The target is a carrier domain-containing protein from Nocardia.

Target sequence: MRQRSSVEGRWSDPTSAAVTAIAELLGVPADQVSVTSPFNDLGLSSVQLARLTAVLEDALGVSISLTDLFDHPDIERLVEHTATR

Starting binder sequence: SPQELLTLLDEQRRYYQFAEDVLARARGTSDILGAEVSIQMRLDFIKGFIQEVQAMPGLSDLVKQRLQELIDKHAEVTKAFDDKVATARANNQ

Structure prediction before any mutation:
């Protein structure tokens, strides 16, 4: 049985992994994290956005830079970008 | 945590390298003006990060020192970038 909390890392759904990581940073349920909203509209502070690169790198298993967040400014676009790597 | 904050402060310094590399590689006016918006967005983000950390209570002396180093670097890069843009605009006559 798949659940959002404990098994996402095993089969590597990168959108779900990113949503979970951002929800944890914000302290909100995952269903409140829009994958099409710009990161700037999700309520993250500048310090939290700086943390987001390391958090997403860990969750997605690929290198993520602040430049990547500027060029691919929502979860959907960022995940699409990392899928070609 | 204070250690996480020190790590984040050190990481922000790396993002000035992008602006410095663009300024060093630019071959003319259009290269500078073409990168202007992208560089300004990154500088504005780092400025917001600096302001947020400055507003935090209870910063250790080490964090304050690293923050001041970042503030000084920000002023240096911003001036260099603004000077290059001003020169590029004057030469684009």
């Amino acid at each position: 049985m798949r659940q959002r909390s404990s098994v996402e890392g095993r089969w590597s759904d990168p959108t779900s992994a990113a949503v979970t990581a951002i929800a944890e940073l914000l302290g909100v349920p995952a269903d409140q994290v829009s994958v099409t909203s710009p990161f700037n509209d999700l309520g993250l502070s500048s310090v939290q956005l700086a943390r987001l690169t390391a958090v997403l790198e860990d969750a997605l298993g690929v290198s993520i830079s602040l430049t990547d967040l500027f060029d691919h400014p929502d979860i959907e676009r960022l995940v699409e970008h990392t899928a070609t790597r | 945590s204070p250690q996480e904050l020190l790590t984040l402060l050190d990481e922000q310094r790396r993002y000035y390298q992008f602006a410095e590399d663009v300024l060093a590689r630019a071959r003319g006016t259009s290269d500078i003006l073409g990168a202007e918006v992208s560089i300004q967005m990154r500088l504005d983000f780092i400025k917001g990060f600096i302001q947020e950390v400055q507003a935090m209570p209870g910063l250790s002396d080490l964090v304050k020192q690293r923050l001041q180093e970042l503030i000084d670097k920000h002023a240096e890069v911003t001036k260099a970038f603004d000077d290059k843009v001003a020169t590029a605009r004057a030469n684009n006559q």

Every structure and outcome here comes from computer prediction, and none has been measured in an experiment.

## Trial 1: positions 4, 8 and 42

How does changing the binder's Glu4 to Arg, Leu8 to Arg and Arg42 to Leu alter recognition of the target? Predicted recognition worsens, and the binder cannot be placed reliably. Originally, Glu4 forms a salt bridge with the target's Arg51, Leu8 rests against its Ala50 and Arg51, and Arg42 engages its Thr67, Phe70 and Asp71. The replacements remove two charge pairs and may bring positive charges near Arg51, though their separate costs are unknown.

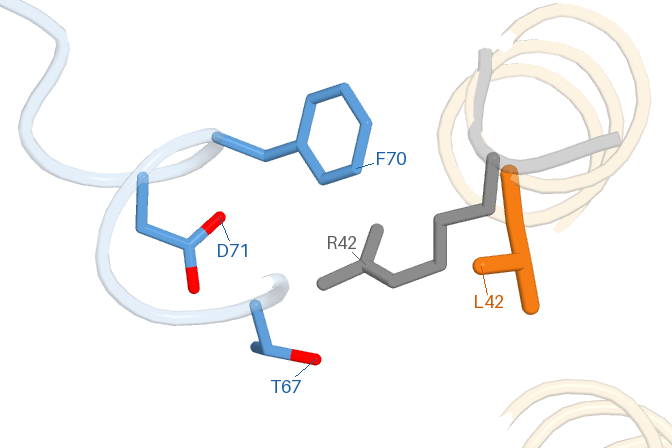
Arg42 to Leu, overlaid on the earlier pose near Thr67, Phe70 and Asp71, with the old side chain gray, the new one orange and target residues blue. Here and below, any dashes link polar atoms that lie close in one sampled model; only those that persist from model to model count as bonds in the text.

## Trial 2: positions 15, 45 and 52

What is the effect of Tyr15 to Gln, Phe45 to Ser and Glu52 to Asp? It is unfavourable: predicted binding suffers, with no dependable pose. In the working design, Tyr15 touches and hydrogen-bonds to the target's Leu66, Phe45 covers its Leu49, Ala50, Leu66 and Phe70, and Glu52 hydrogen-bonds to its Ser45, Ser46 and Val47. Losing two rings and shortening the acid could each contribute.

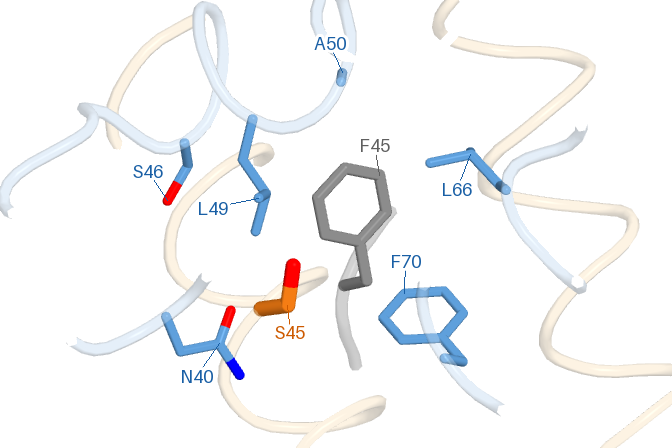
Phe45 to Ser, with the target's Leu49, Ala50, Leu66 and Phe70.

## Trial 3: position 41

Is Met41 to Ile likely to strengthen binding? No, it is predicted to be neutral. On the binder's second helix, Met41 only grazes the target's Phe70, whereas isoleucine sits against it. Meanwhile, the binder's Arg42 loses its salt bridge to the target's Asp71, perhaps cancelling the gain. The working design keeps Met41.

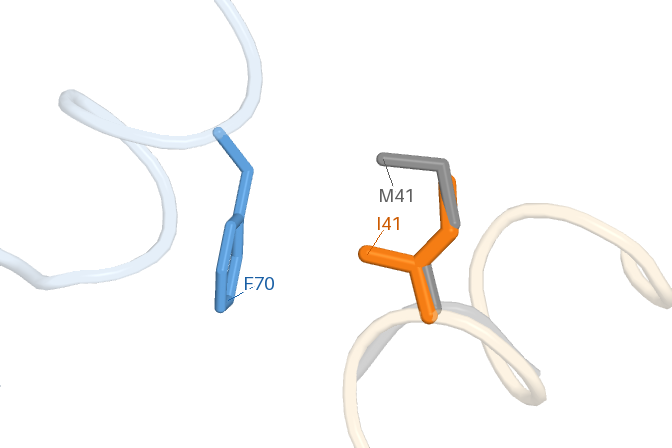
Met41 to Ile beside the target's Phe70.

## Trial 4: position 11

How does Glu11 to Leu alter recognition? Predicted recognition worsens. Glu11, on the binder's first helix, has no lasting contact with the target, and the leucine variant yields no trustworthy pose, so the contacts do not explain the loss.

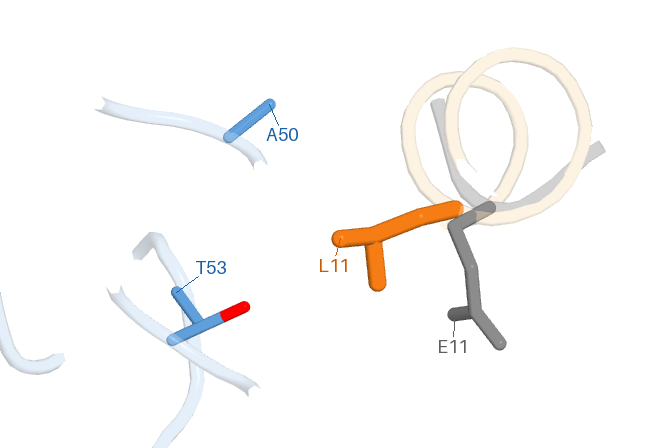
Glu11 to Leu, overlaid on the earlier pose near the target's Ala50 and Thr53.

## Trial 5: position 45

What effect does Phe45 to Thr have? An unfavourable one: predicted binding suffers, and the binder's placement becomes uncertain. Here the ring of Phe45 spans a nonpolar patch formed by the target's Leu49, Ala50, Leu66 and Phe70. In this arrangement, threonine is probably too small to cover it.

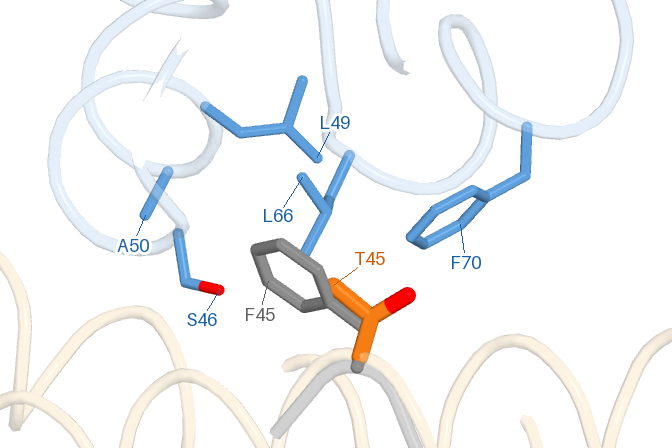
Phe45 to Thr, with the target's Ser46, Leu49, Ala50, Leu66 and Phe70.

## Trial 6: position 49

Is Phe49 to Asp likely to strengthen binding? No, it probably weakens it, and no reliable complex emerges. The binder's Phe49 lies across the target's Ser46, Val47 and Ala50. A short, charged side chain is presumably a poor cover for this largely nonpolar surface.

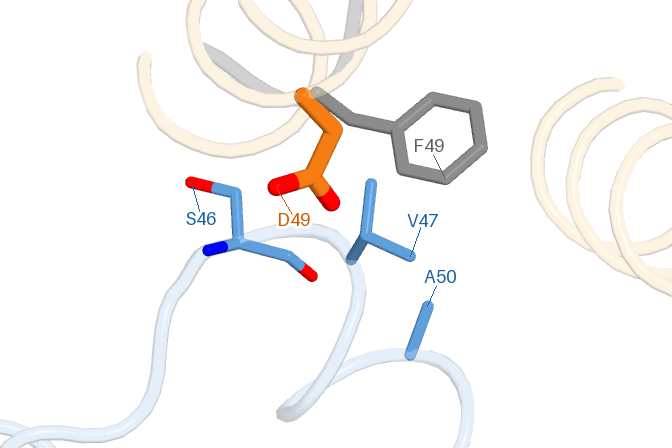
Phe49 to Asp, overlaid on the earlier pose by the target's Ser46, Val47 and Ala50.

## Trial 7: position 8

How does Leu8 to Met alter recognition? Predicted recognition worsens, leaving the pose in doubt. The binder's Leu8 nestles against the target's Ala50 and Arg51. Methionine is also nonpolar but is unbranched and more flexible, so this contact may depend on leucine's shape.

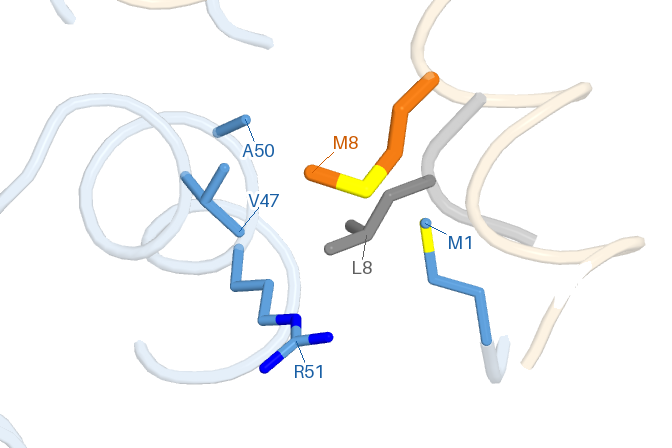
Leu8 to Met near the target's Val47, Ala50 and Arg51.

## Trial 8: position 42

What is the effect of Arg42 to Val? It is unfavourable: modelled binding suffers, with no convincing pose. The binder's Arg42 hydrogen-bonds to the target's Thr67, leans on its Phe70 and pairs with its Asp71. Valine lacks both the reach and the charge. Since trial 3 loses the salt bridge without a net cost, the other contacts may matter too.

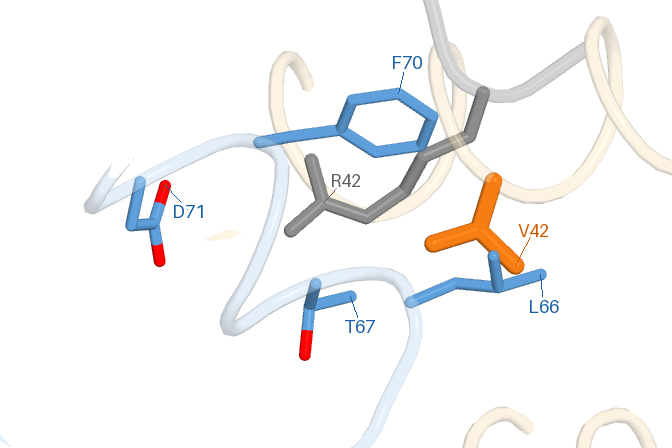
Arg42 to Val, with the target's Thr67, Phe70 and Asp71.

## Trial 9: positions 11, 12 and 15

Are Glu11 to Leu, Gln12 to Ile and Tyr15 to Phe likely to strengthen binding? Yes, the predicted gain is large, and all three enter the working design. Leu11 meets the target's Ala50, Thr53 and Leu66, where glutamate had no steady contact. Ile12, like glutamine, only brushes the target's Ala50 and Leu66. Phe15 gives up tyrosine's hydrogen bond to the target's Leu66 backbone but extends its contact from Leu66 to Thr67 and Phe70.

A more continuous nonpolar face on the first helix plausibly explains the gain. No single replacement can take the credit, and Leu11 alone does harm in trial 4, so it seems to need one or both partners.

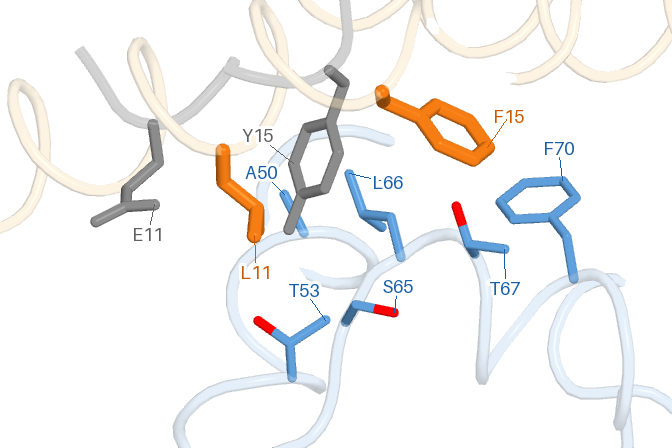
Tyr15 to Phe and Glu11 to Leu, with the target's Ala50, Thr53, Leu66, Thr67 and Phe70.

## Trial 10: position 45

How does Phe45 to Thr alter recognition in this working design? Predicted recognition worsens sharply. Phenylalanine contacts the target's Ser46, Leu49, Ala50, Leu66 and Phe70, while threonine only skims Ser46. The binder shifts: its Phe15 reaches the target's Ser46, but its Glu4 and Leu8 let go of the target's Arg51 and Ala50, respectively. This pose apparently still relies on the ring.

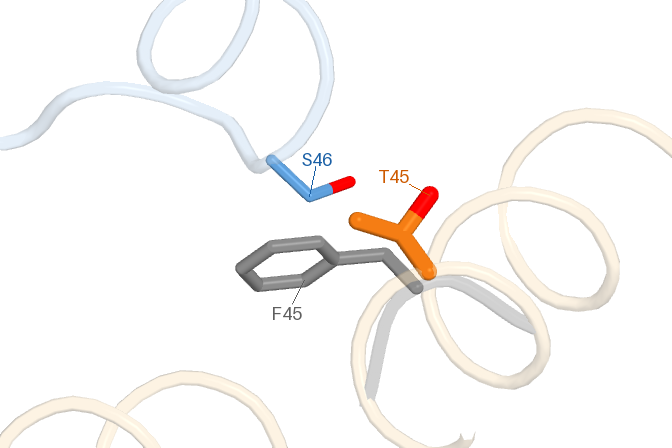
Phe45 to Thr near the target's Ser46, with the old binder overlaid on the new pose.

## Trial 11: position 65

What effect does Gln65 to Glu have? A neutral one: predicted binding is essentially unaltered, and Gln65 stays. Neither side chain makes steady contact with the target from this spot on the binder's third helix, which probably explains why the added charge matters little.

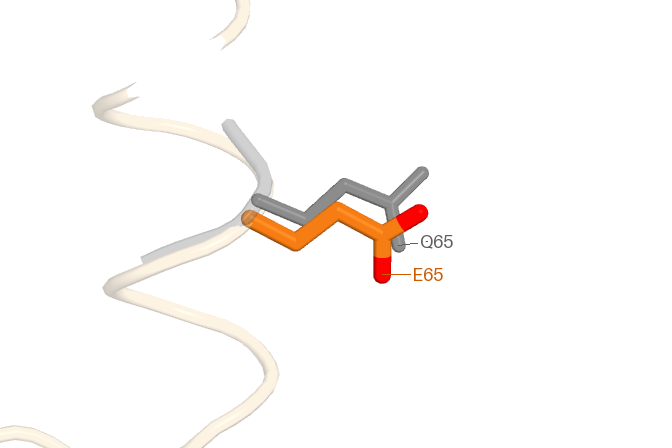
Gln65 to Glu, with no target residue close enough to draw.

## Trial 12: position 35

Is Ala35 to Glu likely to strengthen binding? Yes, predicted binding improves, and Glu35 joins the working design. Neither residue holds a contact with the target from this second-helix position, yet the pose shifts. The binder's Leu11 gains the target's Arg51, and its Arg14 hydrogen-bonds to the target's Thr53 and touches Ala54. The binder's Glu4 loses the target's Arg51, and its Leu8 loses Ala50. The benefit seems indirect, and the contacts do not reveal what causes the shift.

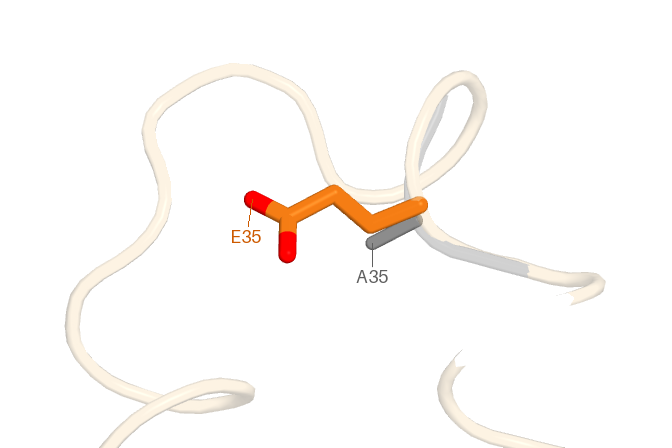
Ala35 to Glu, with no target residue within drawing range.

## Trial 13: position 45

How does Phe45 to Thr alter recognition with Glu35 present? Predicted recognition improves, and Thr45 is carried forward. In the shifted pose, Phe45 touches the target's Asn40, Leu49 and Phe70, but no longer Ala50 or Leu66. Threonine retains the Phe70 contact and a hydrogen bond from the binder's backbone to the target's Ser46.

Only Glu35 separates this variant from that of trial 10. The shift may have made the ring dispensable and let a smaller residue fit more easily, although no new contact accounts for the gain.

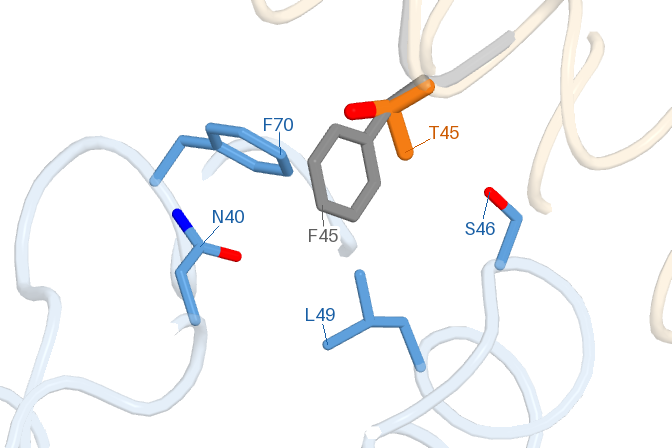
Phe45 to Thr, with the target's Asn40, Ser46, Leu49 and Phe70.

## Trial 14: position 18

What is the effect of Phe18 to Arg? It is strongly unfavourable: predicted binding suffers badly, and no credible pose remains. From the binder's first helix, Phe18 lies against the target's Leu66, Thr67 and Phe70. Arginine removes the ring and would bring a charge onto a mostly nonpolar surface, which probably explains the loss.

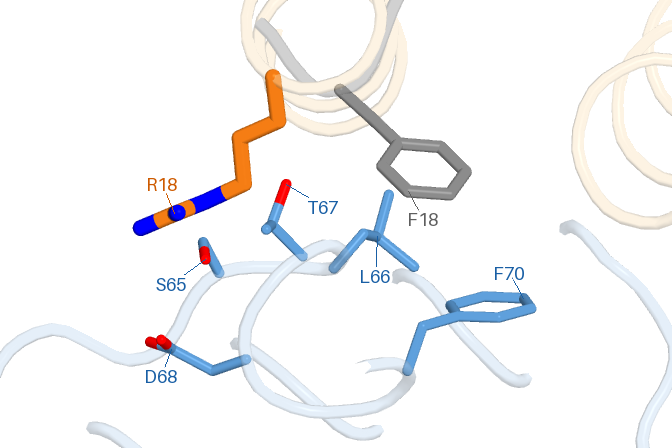
Phe18 to Arg, overlaid on the earlier pose near the target's Leu66, Thr67 and Phe70.

## Trial 15: position 49

Is Phe49 to Tyr likely to strengthen binding? No, it probably weakens it greatly. Phenylalanine contacts the target's Ser46 and Val47, whereas tyrosine trades Val47 for Leu49 as the pose moves. The binder's Glu4 and Leu8 return to the interface, but its Leu11 loses the target's Arg51 and its Arg14 loses Thr53 and Ala54. Together with the aspartate result, this suggests that polar groups fit poorly here, even a single hydroxyl.

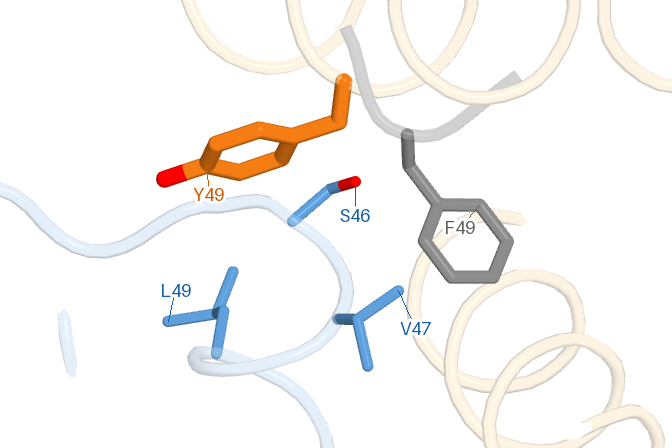
Phe49 to Tyr, with the target's Ser46, Val47 and Leu49.

## Trial 16: positions 21, 25 and 52

How do Asp21 to Asn, Arg25 to His and Glu52 to Pro alter recognition? Predicted recognition worsens. Asn21 preserves a hydrogen bond to the target's Thr67, but His25 loses arginine's salt bridge to its Asp71. Pro52 forfeits glutamate's hydrogen bonds to the target's Ser45, Ser46 and Val47, and the binder's Phe49 also parts from Ser46. Proline may distort the second helix as well, though this trial cannot apportion the loss.

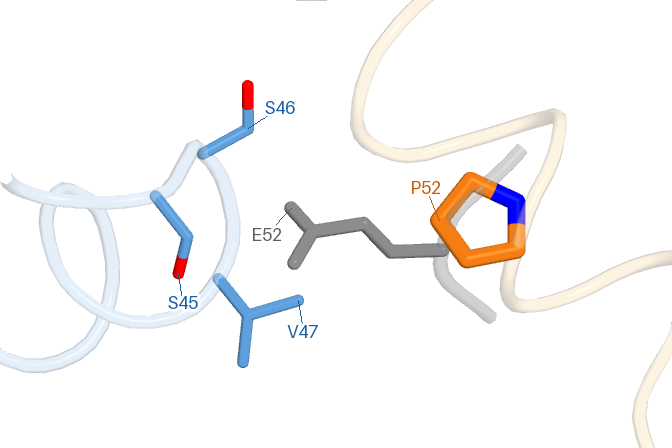
Glu52 to Pro beside the target's Ser45, Ser46 and Val47.

## Trial 17: position 52

What effect does Glu52 to Lys have? A strongly unfavourable one: predicted binding falls steeply, and the binder has no reliable placement. Glu52 hydrogen-bonds to the target's Ser45 and to the backbone of Ser46 and Val47, where a target helix begins. Helix starts expose backbone NH groups that suit a carboxylate, and lysine's positive tip cannot accept their hydrogen bonds. Losing that fit could also contribute to the aspartate and proline results.

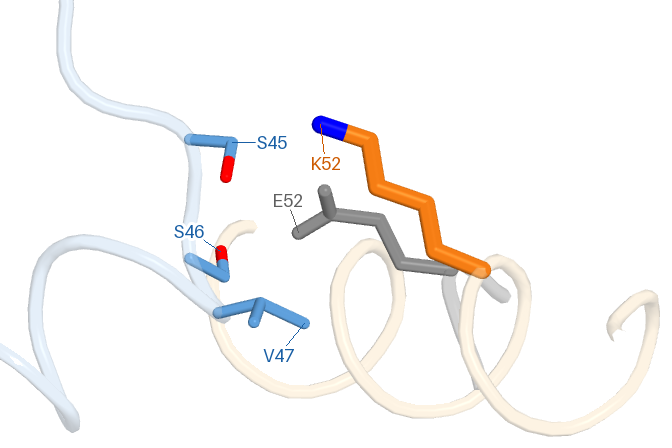
Glu52 to Lys, overlaid on the earlier pose by the target's Ser45, Ser46 and Val47.

## Trial 18: positions 15, 21 and 25

Are Phe15 to Leu, Asp21 to Thr and Arg25 to Asp likely to strengthen binding? No, they are predicted to be neutral together, and none is kept. Leu15 holds the target's Leu66 but loses its Ser46 and Ala50, while the binder's Phe49 picks up Ala50, perhaps compensating. Thr21 still hydrogen-bonds to the target's Thr67, and Asp25 loses the salt bridge to its Asp71. That bridge appears dispensable, which points toward Pro52 as the main problem in trial 16.

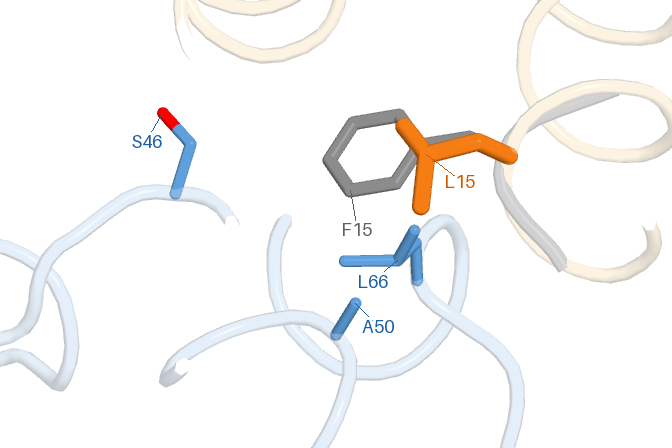
Phe15 to Leu, with the target's Ser46, Ala50 and Leu66.

## Trial 19: positions 18, 41 and 56

How do Phe18 to Tyr, Met41 to Val and Met56 to Trp alter recognition? Predicted recognition is about unchanged, so the working design stands. Tyr18 keeps the ring's contacts with the target's Leu66, Thr67 and Phe70. Val41 has less contact with Phe70 than methionine does, while Trp56, in a binder loop, has more with the target's Val47. Small gains and losses may balance.

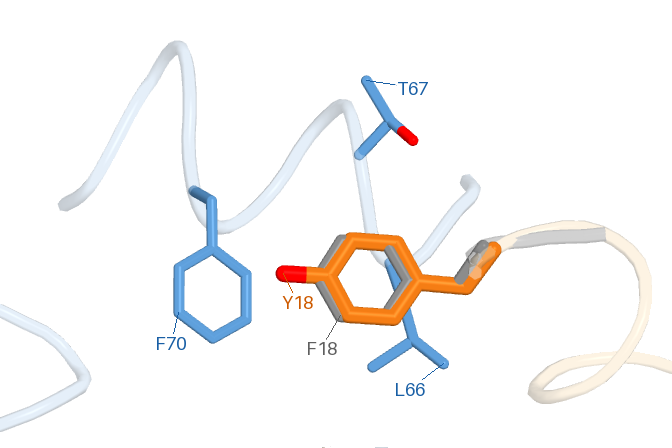
Phe18 to Tyr, with the target's Leu66, Thr67 and Phe70.

## What this target wants

The best design comes from trial 13 and carries Glu11 to Leu, Gln12 to Ile, Tyr15 to Phe, Ala35 to Glu and Phe45 to Thr. It is predicted to bind far better than the starting binder, with a confidently modelled interface.

Final binder sequence: SPQELLTLLDLIRRFYQFAEDVLARARGTSDILGEEVSIQMRLDTIKGFIQEVQAMPGLSDLVKQRLQELIDKHAEVTKAFDDKVATARANNQ

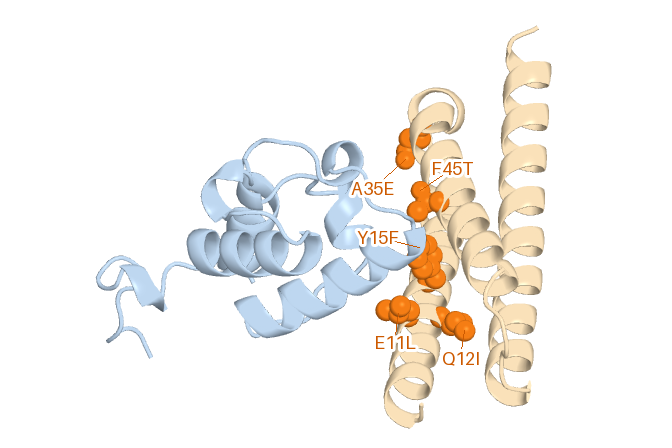
The final complex, with the target pale blue, the binder pale orange and side chains that differ from the start as orange spheres.

The predictions favour a nonpolar face on the binder's first helix. Leu11 and Phe15 cover the target's Ala50 and its surroundings, while a ring at binder position 18 covers the target's Leu66, Thr67 and Phe70. On the second helix, they favour Phe49 against the target's Ser46 and Val47, and Glu52 hydrogen-bonding at the start of that target helix.

Polar contacts complete the modelled interface. The binder's Arg14 reaches the target's Thr53, Ala54, Glu57 and Ile64 backbone, though it is never varied. The binder's Asp21 hydrogen-bonds to the target's Thr67, and its Arg42 touches the target's Phe70 and pairs with Asp71. Binder positions 21, 25 and 41 appear more tolerant of change.

The predictions argue against arginine at binder position 18, polar groups at 49, losing the glutamate at 52 and, at least in the starting design, valine at 42. Position 45 depends on the pose: phenylalanine is favoured in the earlier designs, and threonine only once Glu35 has shifted the binder against the target.